# Mutations in a minibinder against a bacterial CYTH domain protein

A cysteine, set in a strand among hydrophobic side chains with arginines nearby, was the landmark of this site on our target, a bacterial CYTH domain-containing protein. Every structure and every effect on binding described here was computed, and none was measured.

The target sequence: MSLEIERKFLVRNDDWRREADGGTTILQGYICTSDGRAVRVRQAGERGTICIKISPDETRAGVSVREEYQYEIPPEDCRSLLQSACRGRIIRKVRYRVPRGDLVWEIDVFAGDNAGLVIAEVELDAADREIELPDWVGKEVTSDPRYLNVNLAVRPYRDW

The starting minibinder, of 82 residues: GSPSLLLAFYDSDSDEDSGLTLEEVIEEARRKAEAASEAIGARPVVMELFEEGNEVTIVYFGSSPDGKKRFIFIKRRRYRKN

The predicted pose of the binder on its target:
């Protein structure tokens, strides 16, 4: 278990593509959500995973609870869960990686009901880490819950 | 090798008139998870409950003693609350 520290931005233009890798297709679904907890499956390329987030914000309450479990699962099981268990709470996107120094930006180009949305994320080693934003980075949306994948799966971009 | 996840089971029932209480749904899920775990020589390690209204999702996951076989069992069921 580790703390994920990240910032999210819209993009200003397509210049990030010059330095991006070839991209990974991601199909991701939410089986259930409750009180900041969730069960999520993700097919990334040929790799399937399931993530069970059991106590994201109250882990220090002294209950025998863990933050999350993540497991690689057979791709065929992942596809079955995506087809039958998520009730349309599905994210389709291609994730590109752009290295910048010791940081790696992840640019998600959404498809389907979220088409037109492009989000750039960067994972940081500390919450107060200062970063130099590439010229293609636009408005920061880190604090806007509408851009959370779990929320985009329920209220997609086209319905905003 | 590395550990491998053997199975991911999903069992869902959307019938709001099922008549089962929450406790009966939990017991049904536990029996099915125990059967699955015995079939692969694993044991359940964790059980978690997720409630959304009168619908519960129950997750069991566990592994064999050597850690080479794992399972995840997920049951979603509506239950009679009142």
């Amino acid at each position: 278990m580790s703390l994920e520290i990240e910032r999210k931005f819209l993009v200003r233009n397509d210049d990030w593509r010059r330095e991006a890798d070839g991209g990974t297709t991601i199909l991701q679904g939410y089986i259930c959500t409750s009180d900041g907890r969730a069960v999520r499956v993700r097919q990334a390329g040929e790799r399937g995973t399931i993530c069970i987030k059991i106590s994201p914000d109250e882990t220090r309450a002294g209950v025998s609870v863990r933050e999350e479990y993540q497991y690689e699962i057979p791709p065929e099981d992942c596809r079955s869960l995506l087809q039958s268990a998520c009730r349309g709470r599905i994210i389709r996107k291609v994730r590109y990686r752009v290295p910048r120094g010791d940081l790696v930006w992840e640019i998600d180009v959404f498809a389907g009901d979220n088409a037109g949305l492009v989000i750039a994320e960067v994972e940081l080693d500390a919450a107060d880490r200062e970063i130099e934003l590439p010229d293609w980075v636009g408005k920061e949306v880190t604090s806007d819950p509408r851009y959370l994948n779990v929320n985009l799966a329920v209220r997609p971009y086209r319905d905003w | 090798g590395s550990p491998s996840l053997l199975l991911a089971f999903y069992d869902s029932d959307s019938d709001e008139d099922s008549g089962l209480t929450l406790e009966e749904v939990i017991e049904e899920a536990r029996r099915k998870a125990e059967a699955a775990s015995e079939a692969i020589g694993a044991r359940p390690v964790v059980m978690e409950l997720f409630e959304e209204g009168n619908e519960v999702t129950i997750v069991y996951f566990g592994s064999s003693p050597d850690g080479k076989k794992r399972f995840i069992f997920i049951k979603r069921r509506r239950y009679r609350k009142n």

The binder met the target with four strands. Its F50 and T57 lay against that cysteine, C32, its F61 rested on the target's I52, Y69 and Y71, and its E52 and E55 formed salt bridges with the target's R89 and R87, respectively. Each variant was built from, and compared with, the best design so far, which we will call the reference.

1. S2→E and M47→L in the binder were predicted to strengthen binding. Neither the loop serine nor the second-strand methionine had made steady contact. L47 made none either, and E2 sat near the target's like-charged E72. The benefit may have been indirect, since the binder's L7 now reached target I73 and its E52 hydrogen-bonded to the backbone of target T33. This variant became the reference.

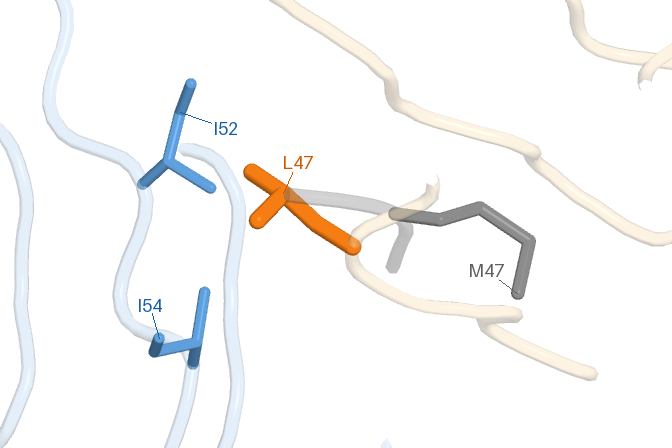
M47→L near target I52 and I54, with the old binder laid onto the new pose, the old side chain gray, the new one orange and target residues blue. Only one of the repeated predictions is pictured each time, with dashes for its possible hydrogen bonds; only those that persist from model to model count as bonds in the text.

2. In the F50→L, T57→Y variant, predicted recognition of the target was intact. On the second strand, leucine gave up the ring's packing against target C32, S34, R37, A38 and V39, and made a backbone hydrogen bond to S34. On the third, tyrosine kept target C32, added I31 and hydrogen-bonded to R87. Loss and gain may have cancelled, and the reference stayed.

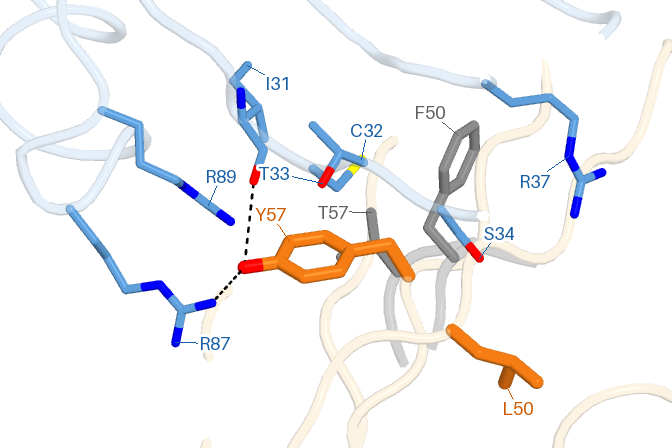
F50→L and T57→Y among target I31, C32, S34, R37 and R87.

3. In the E48→I variant, the binder's modelled hold on the target was far weaker. The second-strand glutamate had leaned on target I54, whereas isoleucine found no lasting partner. First-strand contacts also rearranged, with binder L6 and Y10 replacing L7 and F9 against target I73 and L81. Extra hydrophobicity bought no packing at this position, and the mutation was dropped.

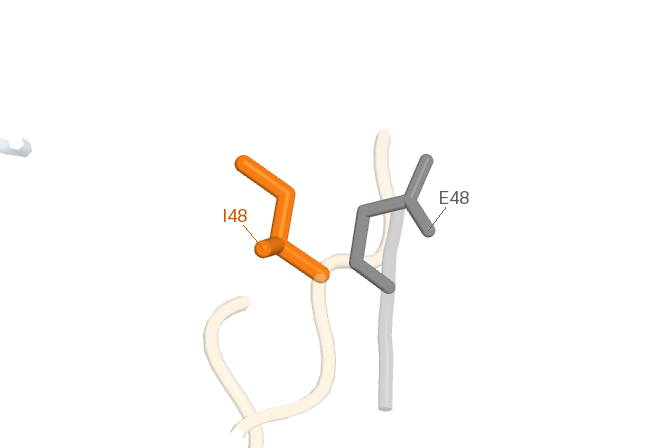
E48→I, with the old binder laid onto the new pose and no target residue close enough to draw.

4. The K32→A, F61→W variant was expected to bind on par with the reference. Position 32, in the binder's helix, had no steady contact either way. On the third strand, tryptophan kept target Y69 but lost I52 and Y71. New contacts from binder L7 and L47, to target I50 and Y69, perhaps compensated. Neither mutation was kept.

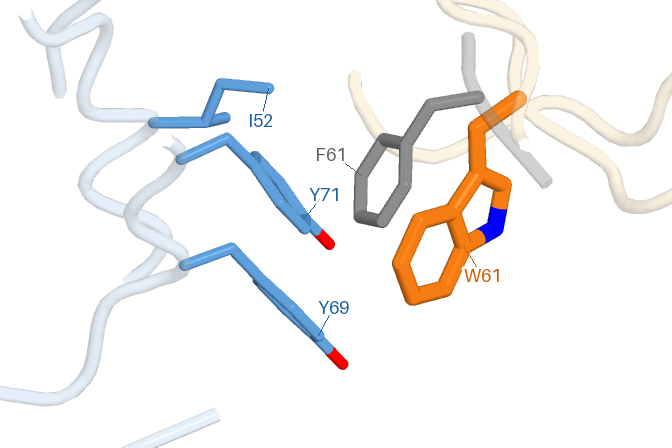
F61→W beside target I52, Y69 and Y71.

5. L49→K and R76→I in the binder were computed to weaken binding. Second-strand position 49 lost its backbone hydrogen bond to target R37. On the fourth strand, arginine had hydrogen-bonded to the backbone of target I31 and A85, which an isoleucine side chain cannot do, and I76 merely rested on A85. The pose shifted too. Either loss could have mattered, and the reference stood.

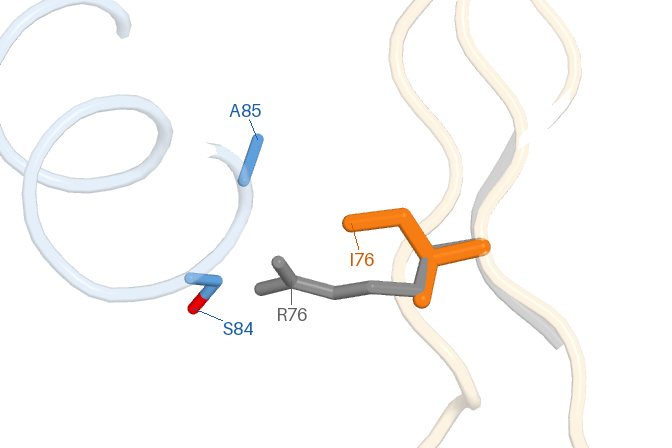
R76→I near target S84 and A85, with the old binder laid onto the new pose.

6. In the N82→D variant, predicted recognition of the target was better. The binder's last residue, in a loop, made no steady contact before or after, so the contacts do not explain the gain. Added negative charge might have suited the site's arginines from a distance. This variant became the reference.

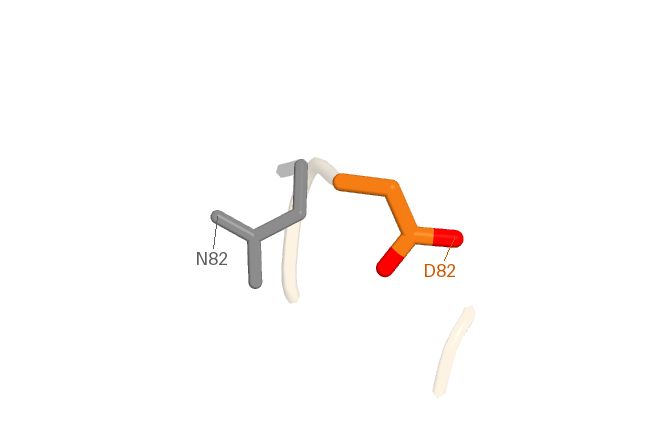
N82→D, with the old binder laid onto the new pose and no target residue within drawing range.

7. In the V59→M variant, the binder's computed hold was far weaker. The third-strand valine had touched target I52, and methionine reached both I52 and V39. Wider contact evidently did not mean a better fit. Perhaps the space suited a short, branched residue, which also favors strand geometry. Valine stayed.

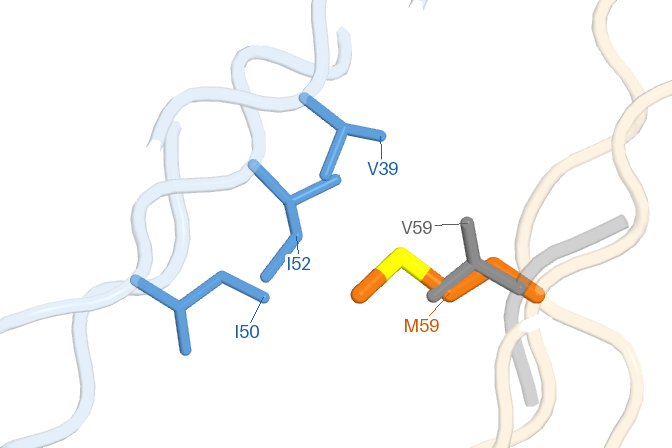
V59→M beside target V39, I50 and I52.

8. The E52→W variant was expected to bind more weakly than the reference. This second-strand glutamate had nestled against target C32 and T33, hydrogen-bonded to T33's backbone and side chain, and paired with R89. Tryptophan, bulky and uncharged, retained none of this, which probably accounted for the decline. It was discarded.

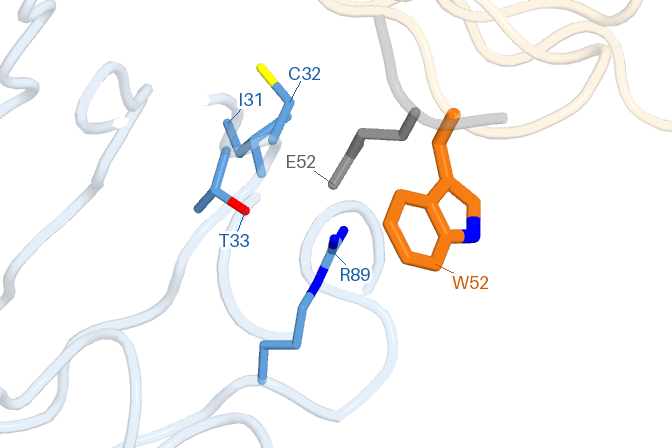
E52→W near target I31, C32, T33 and R89.

9. V59→L and R76→E in the binder were predicted to weaken binding greatly. Leucine still met target I52. Glutamate replaced a like-charge encounter with target R87 by a salt bridge, but forfeited the hydrogen bonds to the target's backbone at I31 and A85. Those bonds may have outweighed the charge pairing, although the larger residue at 59 could also have been responsible. Neither mutation went forward.

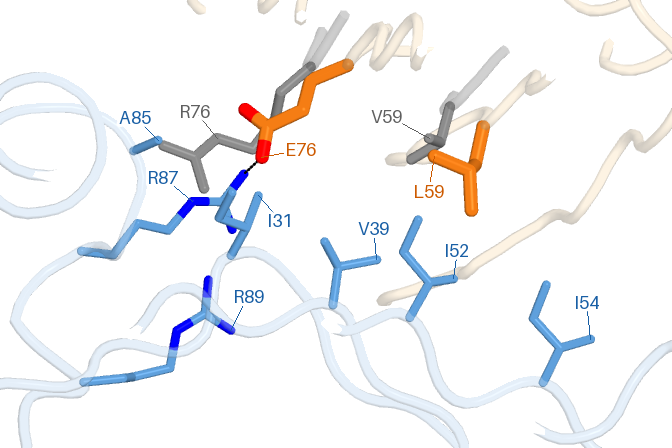
R76→E and V59→L with target I31, V39, I52, A85, R87 and R89.

10. In the V59→Y, F61→V variant, modelled recognition was far poorer. Along the third strand, tyrosine left target I52 for C32 and V39, while valine only grazed Y71 where phenylalanine had covered I52, Y69 and Y71. Binder I74 also lost target I31. The result fitted a size limit at 59, though the two mutations could not be separated. The reference remained.

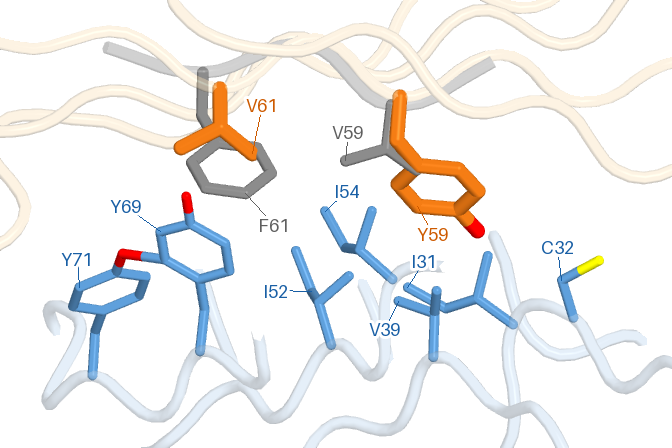
V59→Y and F61→V among target C32, V39, I52, Y69 and Y71.

11. In the F9→M, L47→I variant, the binder's predicted hold was weaker. The first-strand phenylalanine had lain against L81 and A85 of the target's helix, and methionine kept L81 but traded A85 for I31. Position 47 had no steady contact in either form, while binder F61 lost target Y71. A rigid ring may have suited the helix better, but neither mutation was tested alone. Both were dropped.

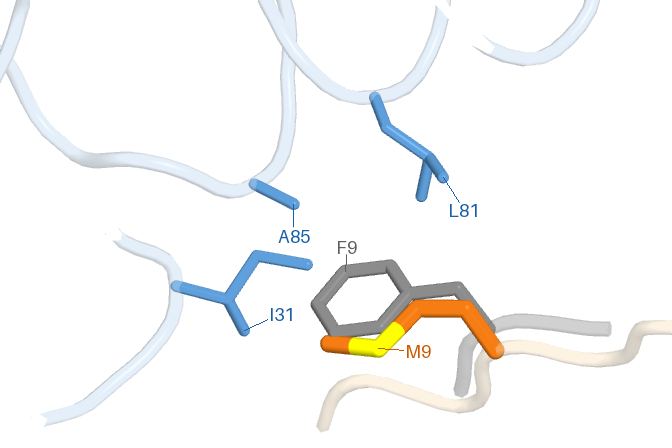
F9→M beside target I31, L81 and A85.

12. The A8→E, K75→S variant was expected to bind more strongly than the reference. Neither position, on the first and fourth strands, engaged the target before or after. Elsewhere, binder L7, F9 and L47 gained target L81, I31 and Y69, respectively, while L7 lost D77 and F61 lost I52 and Y69. Altered packing or the more negative charge may have helped. The pair entered the reference together.

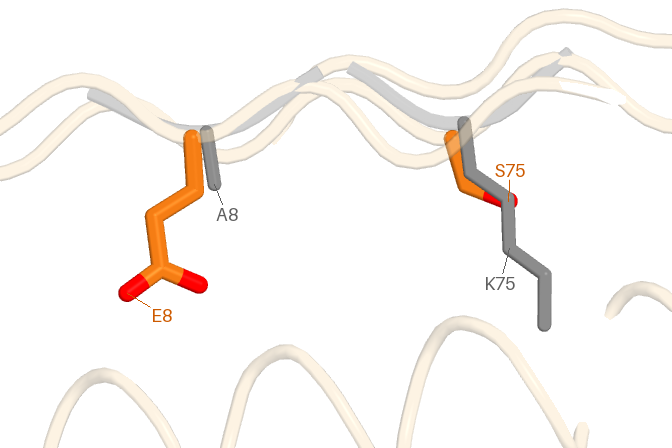
A8→E and K75→S, with no target residue close enough to draw.

13. E48→L in the binder was computed to weaken binding. In this reference the glutamate formed a salt bridge with target R37, whereas leucine only brushed target I52 and I54, and binder F50 lost its contact with I52. Together with the earlier isoleucine, this suggested that glutamate suited the position better than an aliphatic residue did. Glutamate was retained.

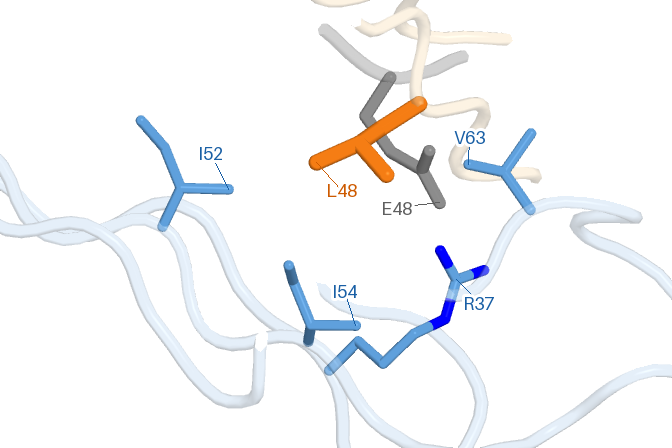
E48→L near target R37, I52, I54 and V63.

14. In the F9→L, R70→F variant, predicted recognition was far poorer. Leucine held only target A85, giving up I31 and L81. On the fourth strand, phenylalanine settled against target Y71, which arginine had scarcely reached. Losing the ring at 9 was again a plausible cause, but the change at 70 could not be cleared. The reference was unchanged.

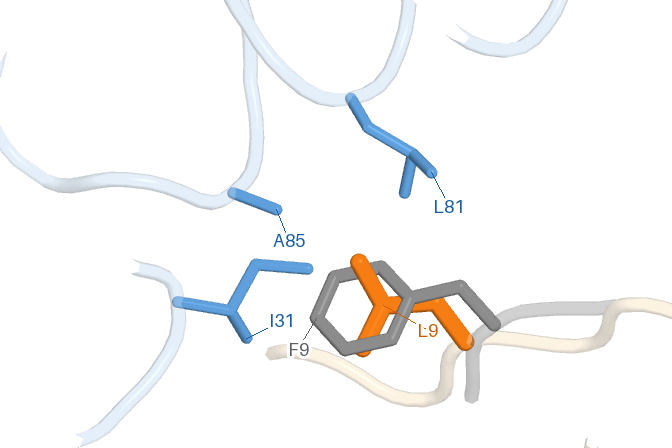
F9→L beside target I31, L81 and A85.

15. In the I74→Y variant, the binder's modelled hold was far weaker. The fourth-strand isoleucine had lightly touched target I31, V39 and I50. With tyrosine, the binder could not be placed reliably, so there were no new contacts to interpret. A large ring with a polar tip may not have fitted that hydrophobic space. Isoleucine stayed.

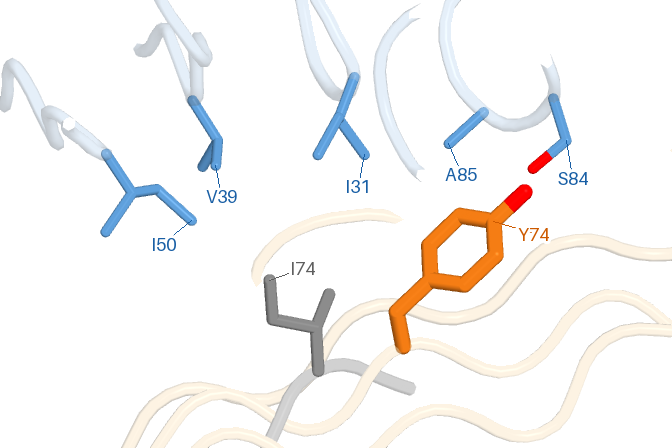
I74→Y with target I31, V39, I50, S84 and A85.

16. The E51→K variant was expected to bind about as well as the reference. The second-strand glutamate had skimmed target T33 and S34, and the lysine residue made a backbone hydrogen bond to S34. Charge seemed to matter little here, and the mutation was not adopted.

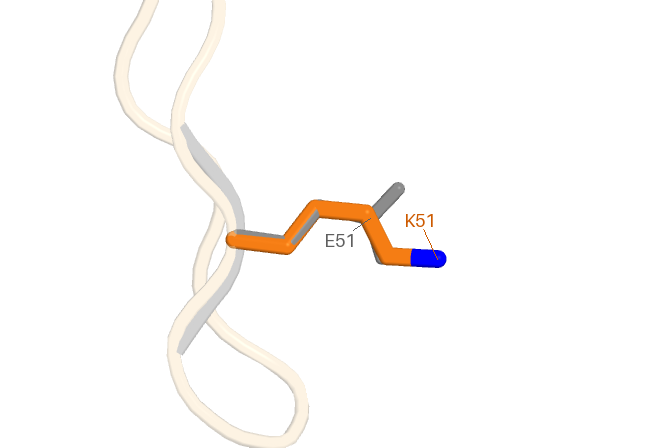
E51→K, with no target residue near enough to draw.

The best design overall was therefore variant 12, carrying S2→E, A8→E, M47→L, K75→S and N82→D. It was predicted to bind far better than the start, with a confidently modelled interface.

Its sequence: GEPSLLLEFYDSDSDEDSGLTLEEVIEEARRKAEAASEAIGARPVVLELFEEGNEVTIVYFGSSPDGKKRFIFISRRRYRKD

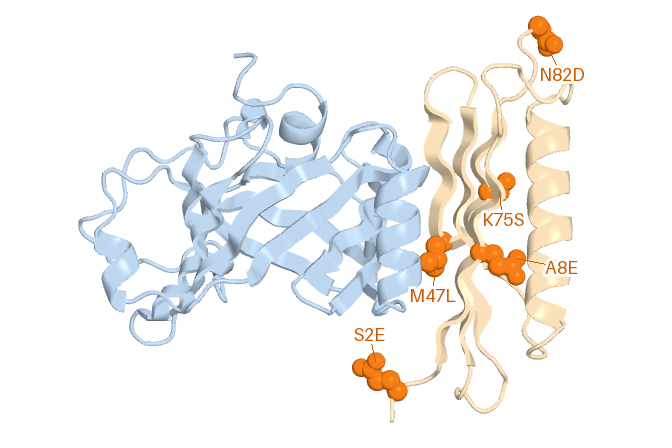
The final complex, with the target pale blue, the binder pale orange and side chains that differ from the start as orange spheres.

So what did this target want? The predictions favored a closely fitted hydrophobic center. The binder's F9 met target I31, L81 and A85, its F50 covered the patch around C32, and compact aliphatic residues suited binder positions 59 and 74. Around that center they favored specific polar partners: binder E48 for target R37, binder E52 for T33 and R89, and probably binder R76 for the backbone of I31 and A85. The binder's D11 and E55 supplied negative charge against target R87.

The predictions argued against enlarging binder residues 59 or 74 and against hydrophobic replacements at 48 or 52. Less certainly, because those mutations came in pairs, they argued against giving up F9 or R76. Binder positions 50, 51, 57 and 61 tolerated some change, mostly in combination. Every predicted gain came from mutating positions that had no steady contact at the time, and each of those variants made the binder more negative while leaving its main interface side chains in place.